Target, a transposase family protein from the Cardinium endosymbiont of Tipula unca: MALTYKKLSKYPHSLRRLVGIELSQLNAILTSLTPIWSKHLRNSYDRPGRYYKHDLGSMVSLLLIYYRSYTTQEFVGYLFDLDKSNVCRIIKKLEPLLASRF

Starting binder, a 114-residue nanobody: QVQLVESGGGLVQAEGSLRLSCLVSGDVDDYLEAGWYRQAPGKQREFVARIYFNGGPDYADSVRGRFTISKDNSKKTLYLQMGSLQPEDTAVYYCRLIISRSYWGQGTQVTVSS

Predicted structure:
């Protein structure tokens, strides 16, 4: 079974070790990103196209694990059941939004 | 799966009030957005109001002060309280939910007579 925000949030101690911040801090980040990410999705659905497989919490968790572990995009993709191209797209889109938080 | 069921539309006189409801079925624990849009005859669908699941509401300028969006998480229902209605508010009203993808209701007709 793939990692998700829902699974990680059930085990706050393990979440902290994997993503490098407390669950409460992750939730604060998600709250602040929600209007920004929602606007991105709104604008994307004005055109025919693709949508993201995972929820915002899972994608932010993926990004934080990637930065903390210095691992490959293929490895975090395996953990979250995403191929490398989708991981790359997630990182490219979310990284600028998170940069002002860390 | 997420489904949206709209109700509360109808005919109302100018200056009247109406409350629209949107029942959300399925998993709604995602932390993005719910909102209302409208489409008048011959016009493009336009934003009316939105509320973030962890934040406050946002309104189109044309309805600010007259409409109130709210939610009741225990009933999984989104509301639009419309007051001081005018004929230009006549439209089909749609609820929209944004999670990891966008979901739309089928719409409910609101007609405001002068």
């Amino acid at each position: 079974m793939a990692l998700t925000y829902k699974k990680l949030s059930k085990y706050p101690h393990s979440l902290r070790r994997l993503v490098g911040i407390e669950l409460s801090q992750l939730n604060a980040i998600l709250t602040s990103l929600t209007p920004i990410w929602s606007k991105h999705l709104r604008n994307s659905y004005d055109r025919p196209g693709r949508y993201y497989k995972h929820d915002l919490g899972s994608m932010v968790s993926l990004l934080l694990i990637y930065y903390r572990s210095y691992t490959t995009q293929e490895f975090v993709g395996y953990l979250f059941d995403l191929d490398k191209s989708n991981v790359c797209r997630i990182i490219k889109k979310l990284e600028p939004l998170l940069a002002s938080r860390f | 799966q997420v489904q949206l069921v709209e109700s509360g539309g109808g005919l109302v006189q100018a200056e009247g009030s109406l409350r629209l409801s949107c029942l959300v079925s399925g998993d709604v624990d995602d932390y993005l957005e719910a909102g209302w849009y409208r489409q008048a005859p011959g016009k493009q669908r336009e934003f009316v109001a939105r509320i973030y699941f962890n934040g406050g509401p946002d309104y189109a300028d044309s309805v600010r002060g007259r409409f109130t969006i709210s939610k009741d998480n225990s009933k999984k229902t989104l509301y639009l309280q419309m007051g001081s209605l005018q004929p230009e508010d006549t439209a089909v009203y749609y609820c929209r939910l944004i999670i990891s993808r966008s979901y739309w209701g089928q719409g409910t007709q609101v007609t405001v007579s002068s």

The site centred on a target helix bearing Thr34, Ser38 and Arg42. The binder's Leu32 (CDR1), Tyr52 (CDR2) and Ile98 (CDR3) lay against it, while the rest of the CDR3 contacts reached the target's Tyr45 and Tyr51. Numbering is sequential along each chain and follows no antibody scheme.

All structures and binding effects here were computed, and none were measured. At each step, a script made changes to the best design so far, the incumbent.

## Step 1

The E33Y, S100Y, R101I variant looked, in prediction, like a far worse binder than the starting design. It had no reliable pose. Binder Glu33 had formed a hydrogen bond to target Ser38 and a salt bridge with Arg42, while binder Ser100 and Arg101 had backbone bonds to target Tyr45. Tyrosine cannot supply that salt bridge, a plausible cost.

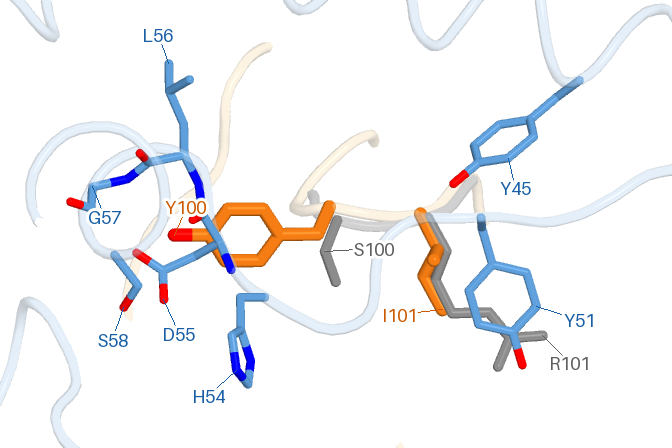
S100Y and R101I on the earlier pose near target Tyr45 and Tyr51, with old side chains gray, new ones orange and target residues blue. These views use one predicted model apiece and draw its polar contacts as dashes; the discussion ignores those that don't recur across predictions.

## Step 2

The S100V, S102A form was predicted to grip the target less tightly. Both serines had met target Tyr45, one through its backbone and one by packing. The replacements were small and nonpolar, but with their placement uncertain, contacts did not explain the loss.

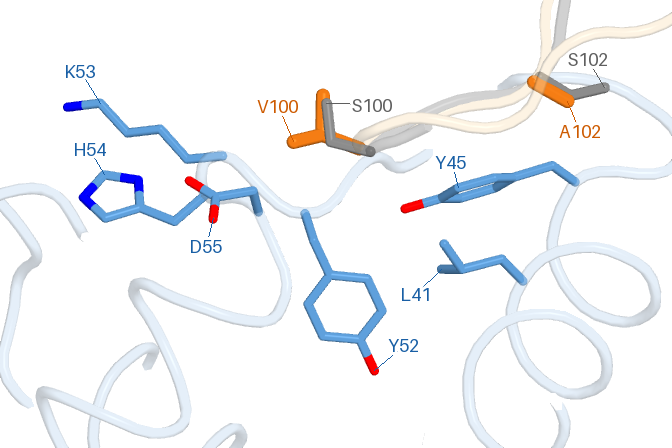
S100V and S102A near target Tyr45 and His54.

## Step 3

In terms of predicted binding, Y31D, R50G and S102L were a large step backward. Binder Tyr31 had no steady contact, Ser102 had rested on target Tyr45, and Arg50 had packed against target Arg42. Glycine removed that like-charge pairing, but also the packing. No dependable pose emerged to separate these effects.

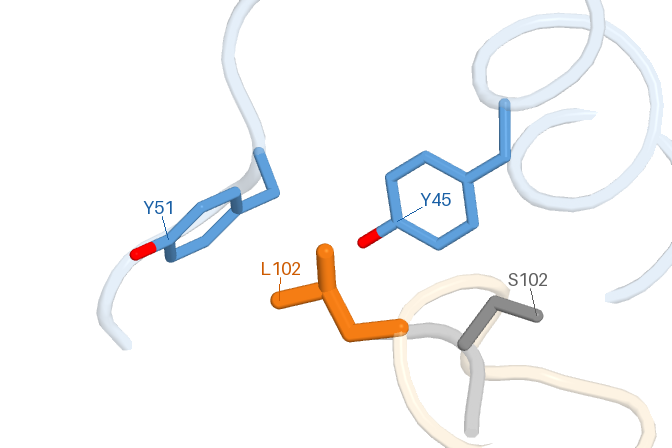
S102L laid onto the earlier pose, beside target Tyr45 and Tyr51.

## Step 4

The L32S, R101Y variant was expected to lose affinity. Binder Leu32 had nestled among target Thr34, Trp37, Ser38 and Leu56, and Arg101 against target Tyr45 and Tyr51. The new arrangement was unresolved, but small, polar serine probably filled leucine's largely hydrophobic site poorly.

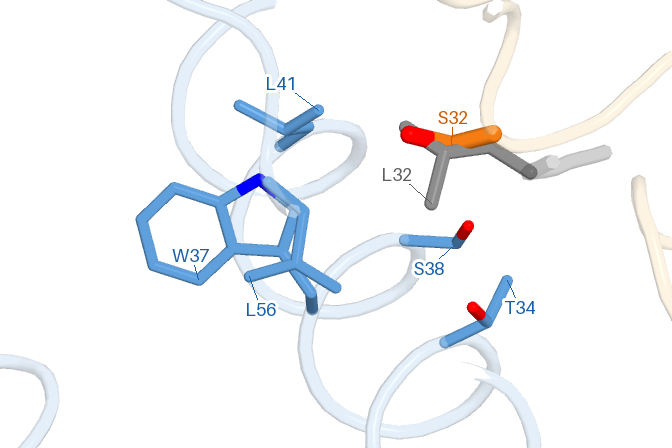
L32S among target Thr34, Trp37 and Leu56.

## Step 5

The D30M, F53W, S100Y variant looked like a better binder in the model and became the incumbent. Binder Asp30 had only grazed target Asp55, whereas flexible, uncharged Met30 packed against target Tyr5, Leu30, Asp55 and Leu56. Phe53 had lacked a steady partner, but the larger Trp53 reached target Tyr5, Asn27 and Leu30. Tyr100 traded the backbone bond to target Tyr45 for packing along the loop from Tyr51 to His54.

Elsewhere, binder Asp27 gained a salt bridge with target Lys6, while Arg101 and Ser102 stopped packing on Tyr45. The broader buried surface probably helped, though no single change could be credited.

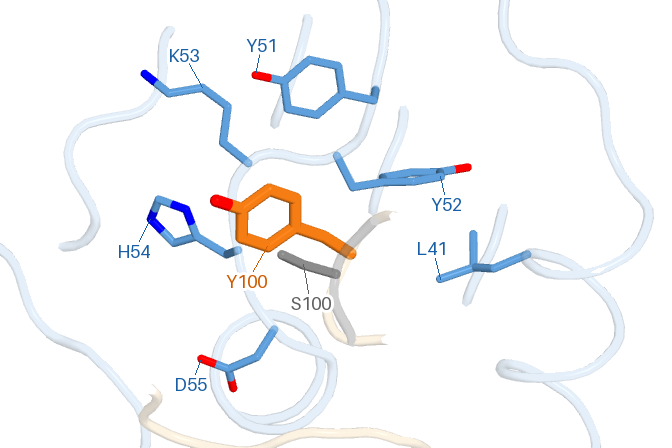
S100Y beside target Tyr51, Tyr52, Lys53 and His54.

## Step 6

With L32I and Y100I, the binder was predicted to grip far less tightly, and it could not be placed reliably. Isoleucine branches closer to the backbone than leucine, which may have spoiled the fit by target Trp37. At binder position 100, it lacked the flat ring that had lain along the target loop.

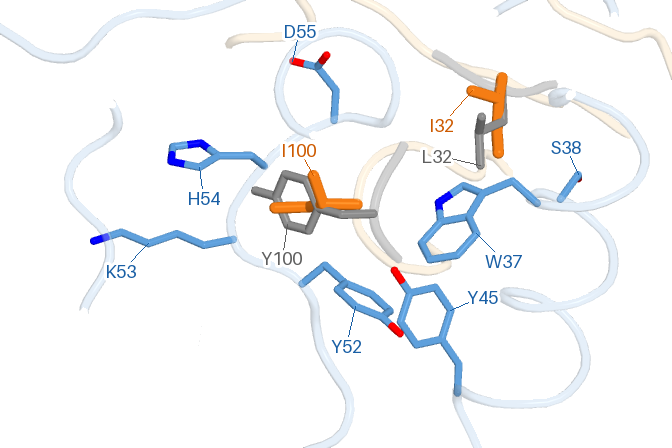
L32I and Y100I near target Trp37, Tyr52 and His54.

## Step 7

For computed binding, D27Y with L32D was a major setback, and left the pose uncertain. The first change removed the charge paired with target Lys6. The second put a carboxylate where leucine had met target Trp37, Leu41 and Leu56, and burying an unpartnered charge is usually costly.

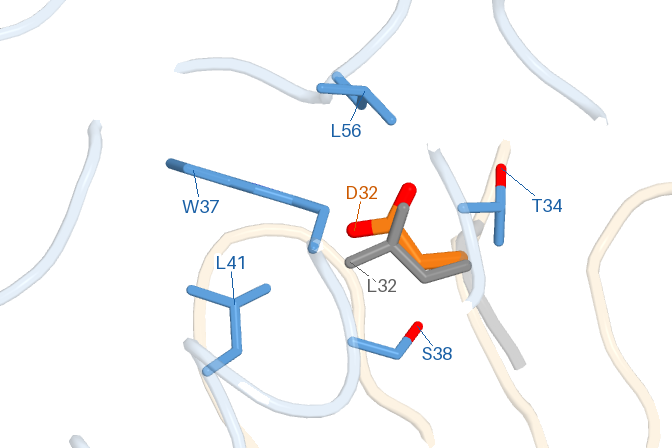
L32D among target Trp37, Leu41 and Leu56.

## Step 8

The W53F, N54P, R96T variant was predicted to lose affinity. Binder Phe53 merely brushed target Thr34, giving up tryptophan's contacts with Tyr5, Asn27 and Leu30. Pro54 packed on target Thr31 and Thr34 without asparagine's hydrogen bond to Thr31, and Thr96 lost arginine's faint contact with target Arg42.

The salt bridge to target Lys6 passed from binder Asp27 to Asp29, and Met30 left target Leu30 and Leu56. Reduced packing was a plausible cause.

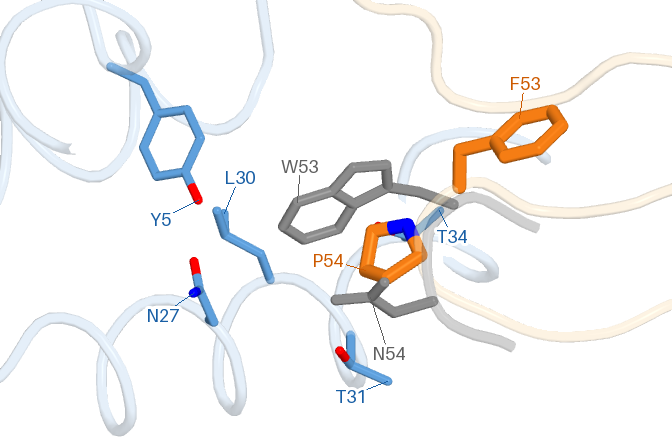
W53F and N54P near target Asn27, Leu30, Thr31 and Thr34.

## Step 9

The E33G, Y100R variant appeared to be a much worse binder in the prediction, with no trustworthy pose. Glycine erased the polar links to target Ser38 and Arg42. Arginine replaced an aromatic ring with a positive charge near target Lys53. Either could have hurt.

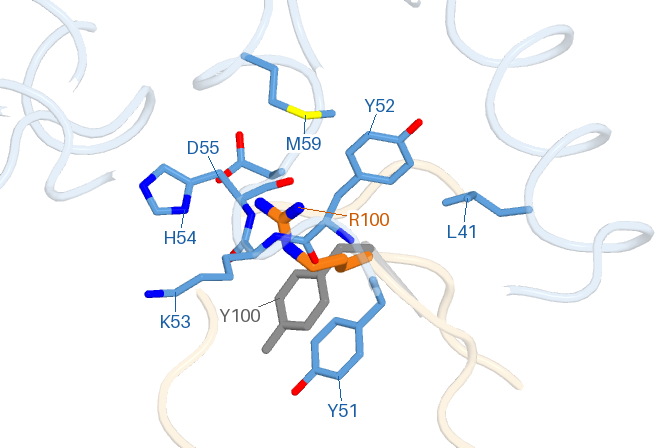
Y100R laid onto the earlier pose, near target Tyr52, Lys53 and His54.

## Step 10

The D29I, N54G form was predicted to grip far more tightly and became the incumbent. Binder Asp29 had touched target Lys6 but sat near the like-charged Asp55. Ile29 removed that pairing and packed on both Tyr5 and Lys6, a possible source of the gain.

Gly54 gave up the hydrogen bond to target Thr31, perhaps in return for backbone freedom. Binder Met30 shifted from target Leu30 and Leu56 toward Gly57, and Trp53 left Tyr5.

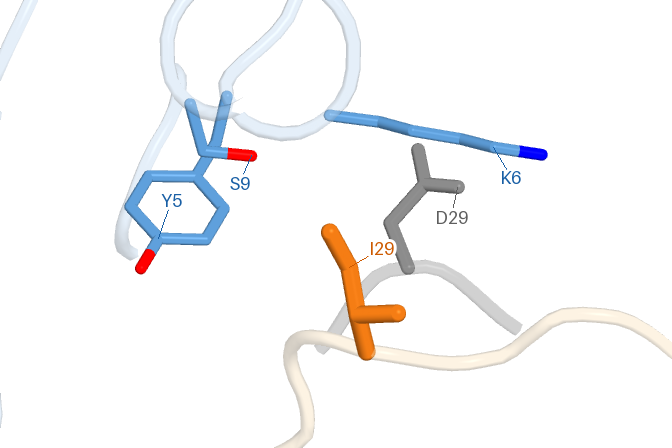
D29I near target Tyr5 and Lys6, with the old binder laid onto the new pose.

## Step 11

In modelled binding, Y52E with R101F was a large step backward. Binder Tyr52 had covered target Pro35 and Ser38, and Arg101 had been lying against target Tyr45 again. No clear pose resulted, but glutamate probably substituted poorly for a ring stacked on proline.

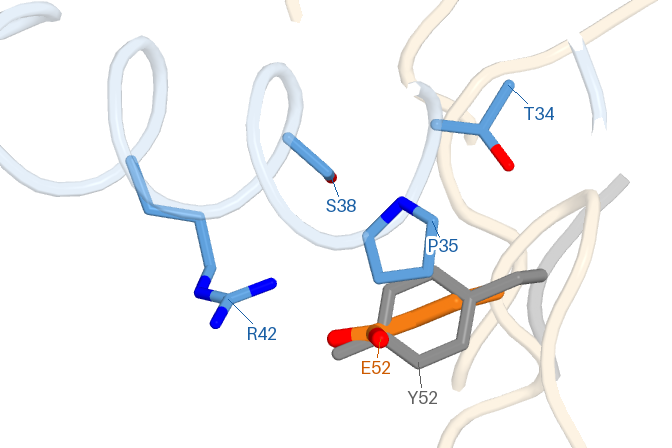
Y52E laid onto the earlier pose, beside target Pro35 and Ser38.

## Step 12

The M30S, R101E variant was expected to lose much of its affinity, and its position on the target was uncertain. Serine was probably too short to keep methionine's contacts with target Tyr5, Asp55 and Gly57. Glutamate also reversed the charge next to target Tyr45.

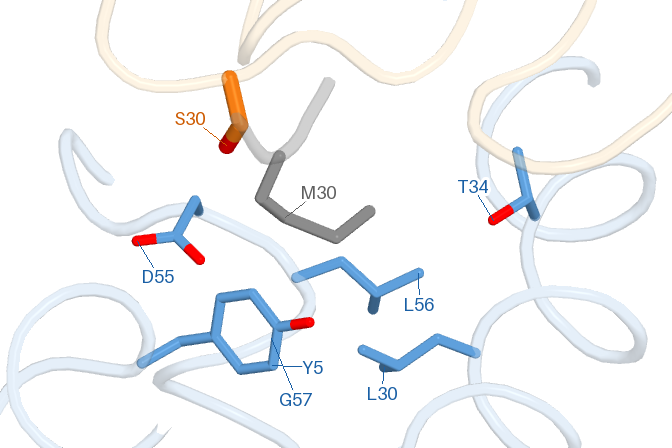
M30S near target Tyr5, Asp55 and Gly57.

## Step 13

The L32Y, R50V, G54D variant looked like a far worse binder computationally and lacked a credible pose. Tyrosine may have overfilled leucine's site by target Trp37. Valine shortened the side chain that had lain against target Arg42, and aspartate added charge near target Thr31 and Thr34.

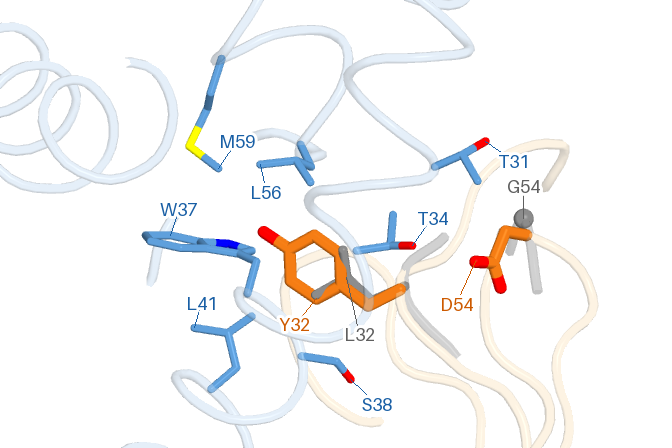
L32Y and G54D laid onto the earlier pose, near target Thr31, Thr34 and Trp37.

## Step 14

The D58E, S102Y form was modelled as gripping much more tightly and became the incumbent. Binder Asp58 had no steady contact, while the longer Glu58 just reached target Arg42. Tyr102 packed on target Pro48 instead of Tyr45, and aromatic rings often sit well on proline.

Binder Ile98 lost its packing on target Arg42, and Arg96 came near that like charge, so the contacts only partly explained the size of the gain.

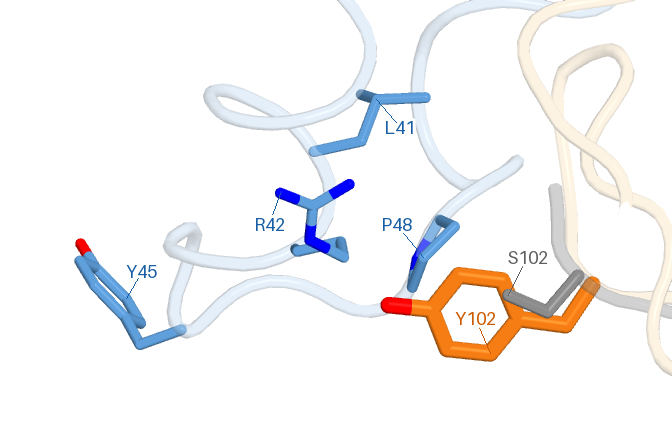
S102Y near target Tyr45 and Pro48.

## Step 15

For predicted binding, Y52K, G54K and I99P were a severe setback, with no secure placement. The lysines removed the ring over target Pro35 and added positive charge facing the helix that carried Arg42. Proline may have distorted CDR3 where Ile99 had touched target Asp55.

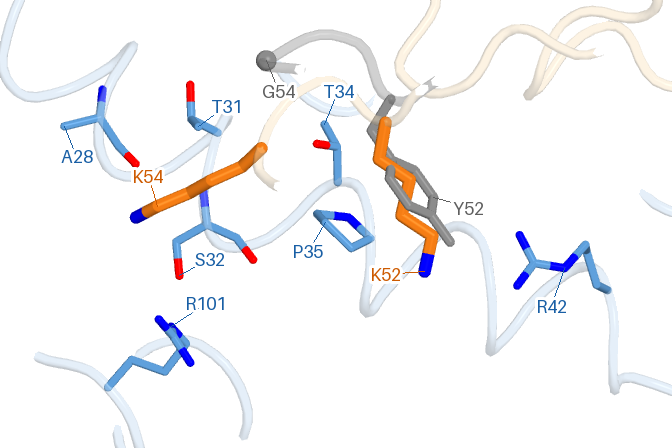
Y52K and G54K laid onto the earlier pose, near target Thr31, Pro35 and Arg42.

## Step 16

The I29T, Y52S, E58D variant was predicted to lose affinity sharply. Its pose was unresolved, but each change shrank a side chain: Ile29 had packed on target Tyr5 and Lys6, Tyr52 on Pro35 and Ser38, and Glu58 had skimmed Arg42. Lost coverage was a likely cause.

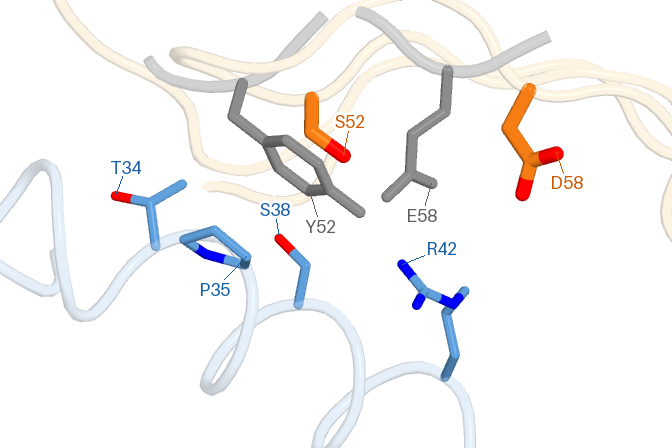
Y52S and E58D near target Pro35, Ser38 and Arg42.

## What this target wants

The best design came from step 14 and carried D29I, D30M, F53W, N54G, D58E, S100Y and S102Y. It had a confident modelled interface and was predicted to bind far better than the start.

Final binder: QVQLVESGGGLVQAEGSLRLSCLVSGDVIMYLEAGWYRQAPGKQREFVARIYWGGGPEYADSVRGRFTISKDNSKKTLYLQMGSLQPEDTAVYYCRLIIYRYYWGQGTQVTVSS

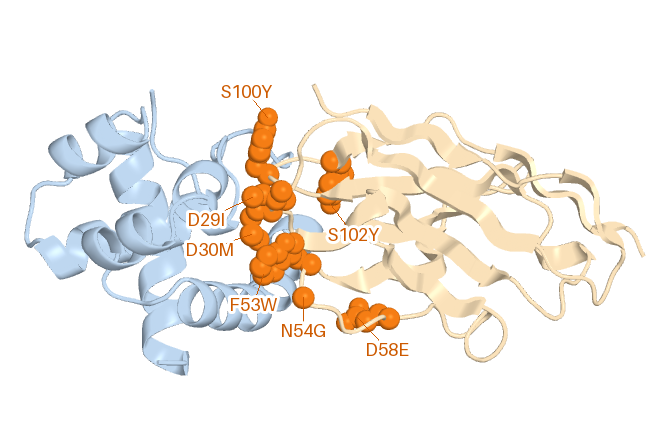
The final complex, with the target pale blue, the binder pale orange and the changed side chains as orange spheres.

Every variant combined changes, so individual preferences remained inferences. In CDR1, the predictions favored leucine at 32 against target Trp37, Leu41 and Leu56, and nonpolar Ile29 and Met30 by target Tyr5. They also favored keeping acids at 27 and 33 to pair with target Lys6 and Arg42.

In CDR2, they favored Tyr52 over target Pro35, Trp53 against target Asn27 through Thr34, glycine at 54 and perhaps glutamate at 58. In CDR3, they favored Tyr100 along target Tyr52 to His54, with a backbone bond to Gly49, and Arg101 and Tyr102 on target Pro48.

The predictions argued against changing Leu32 even to isoleucine, removing the salt bridges, replacing the contacting aromatic rings with small or charged side chains, and putting charge at position 54.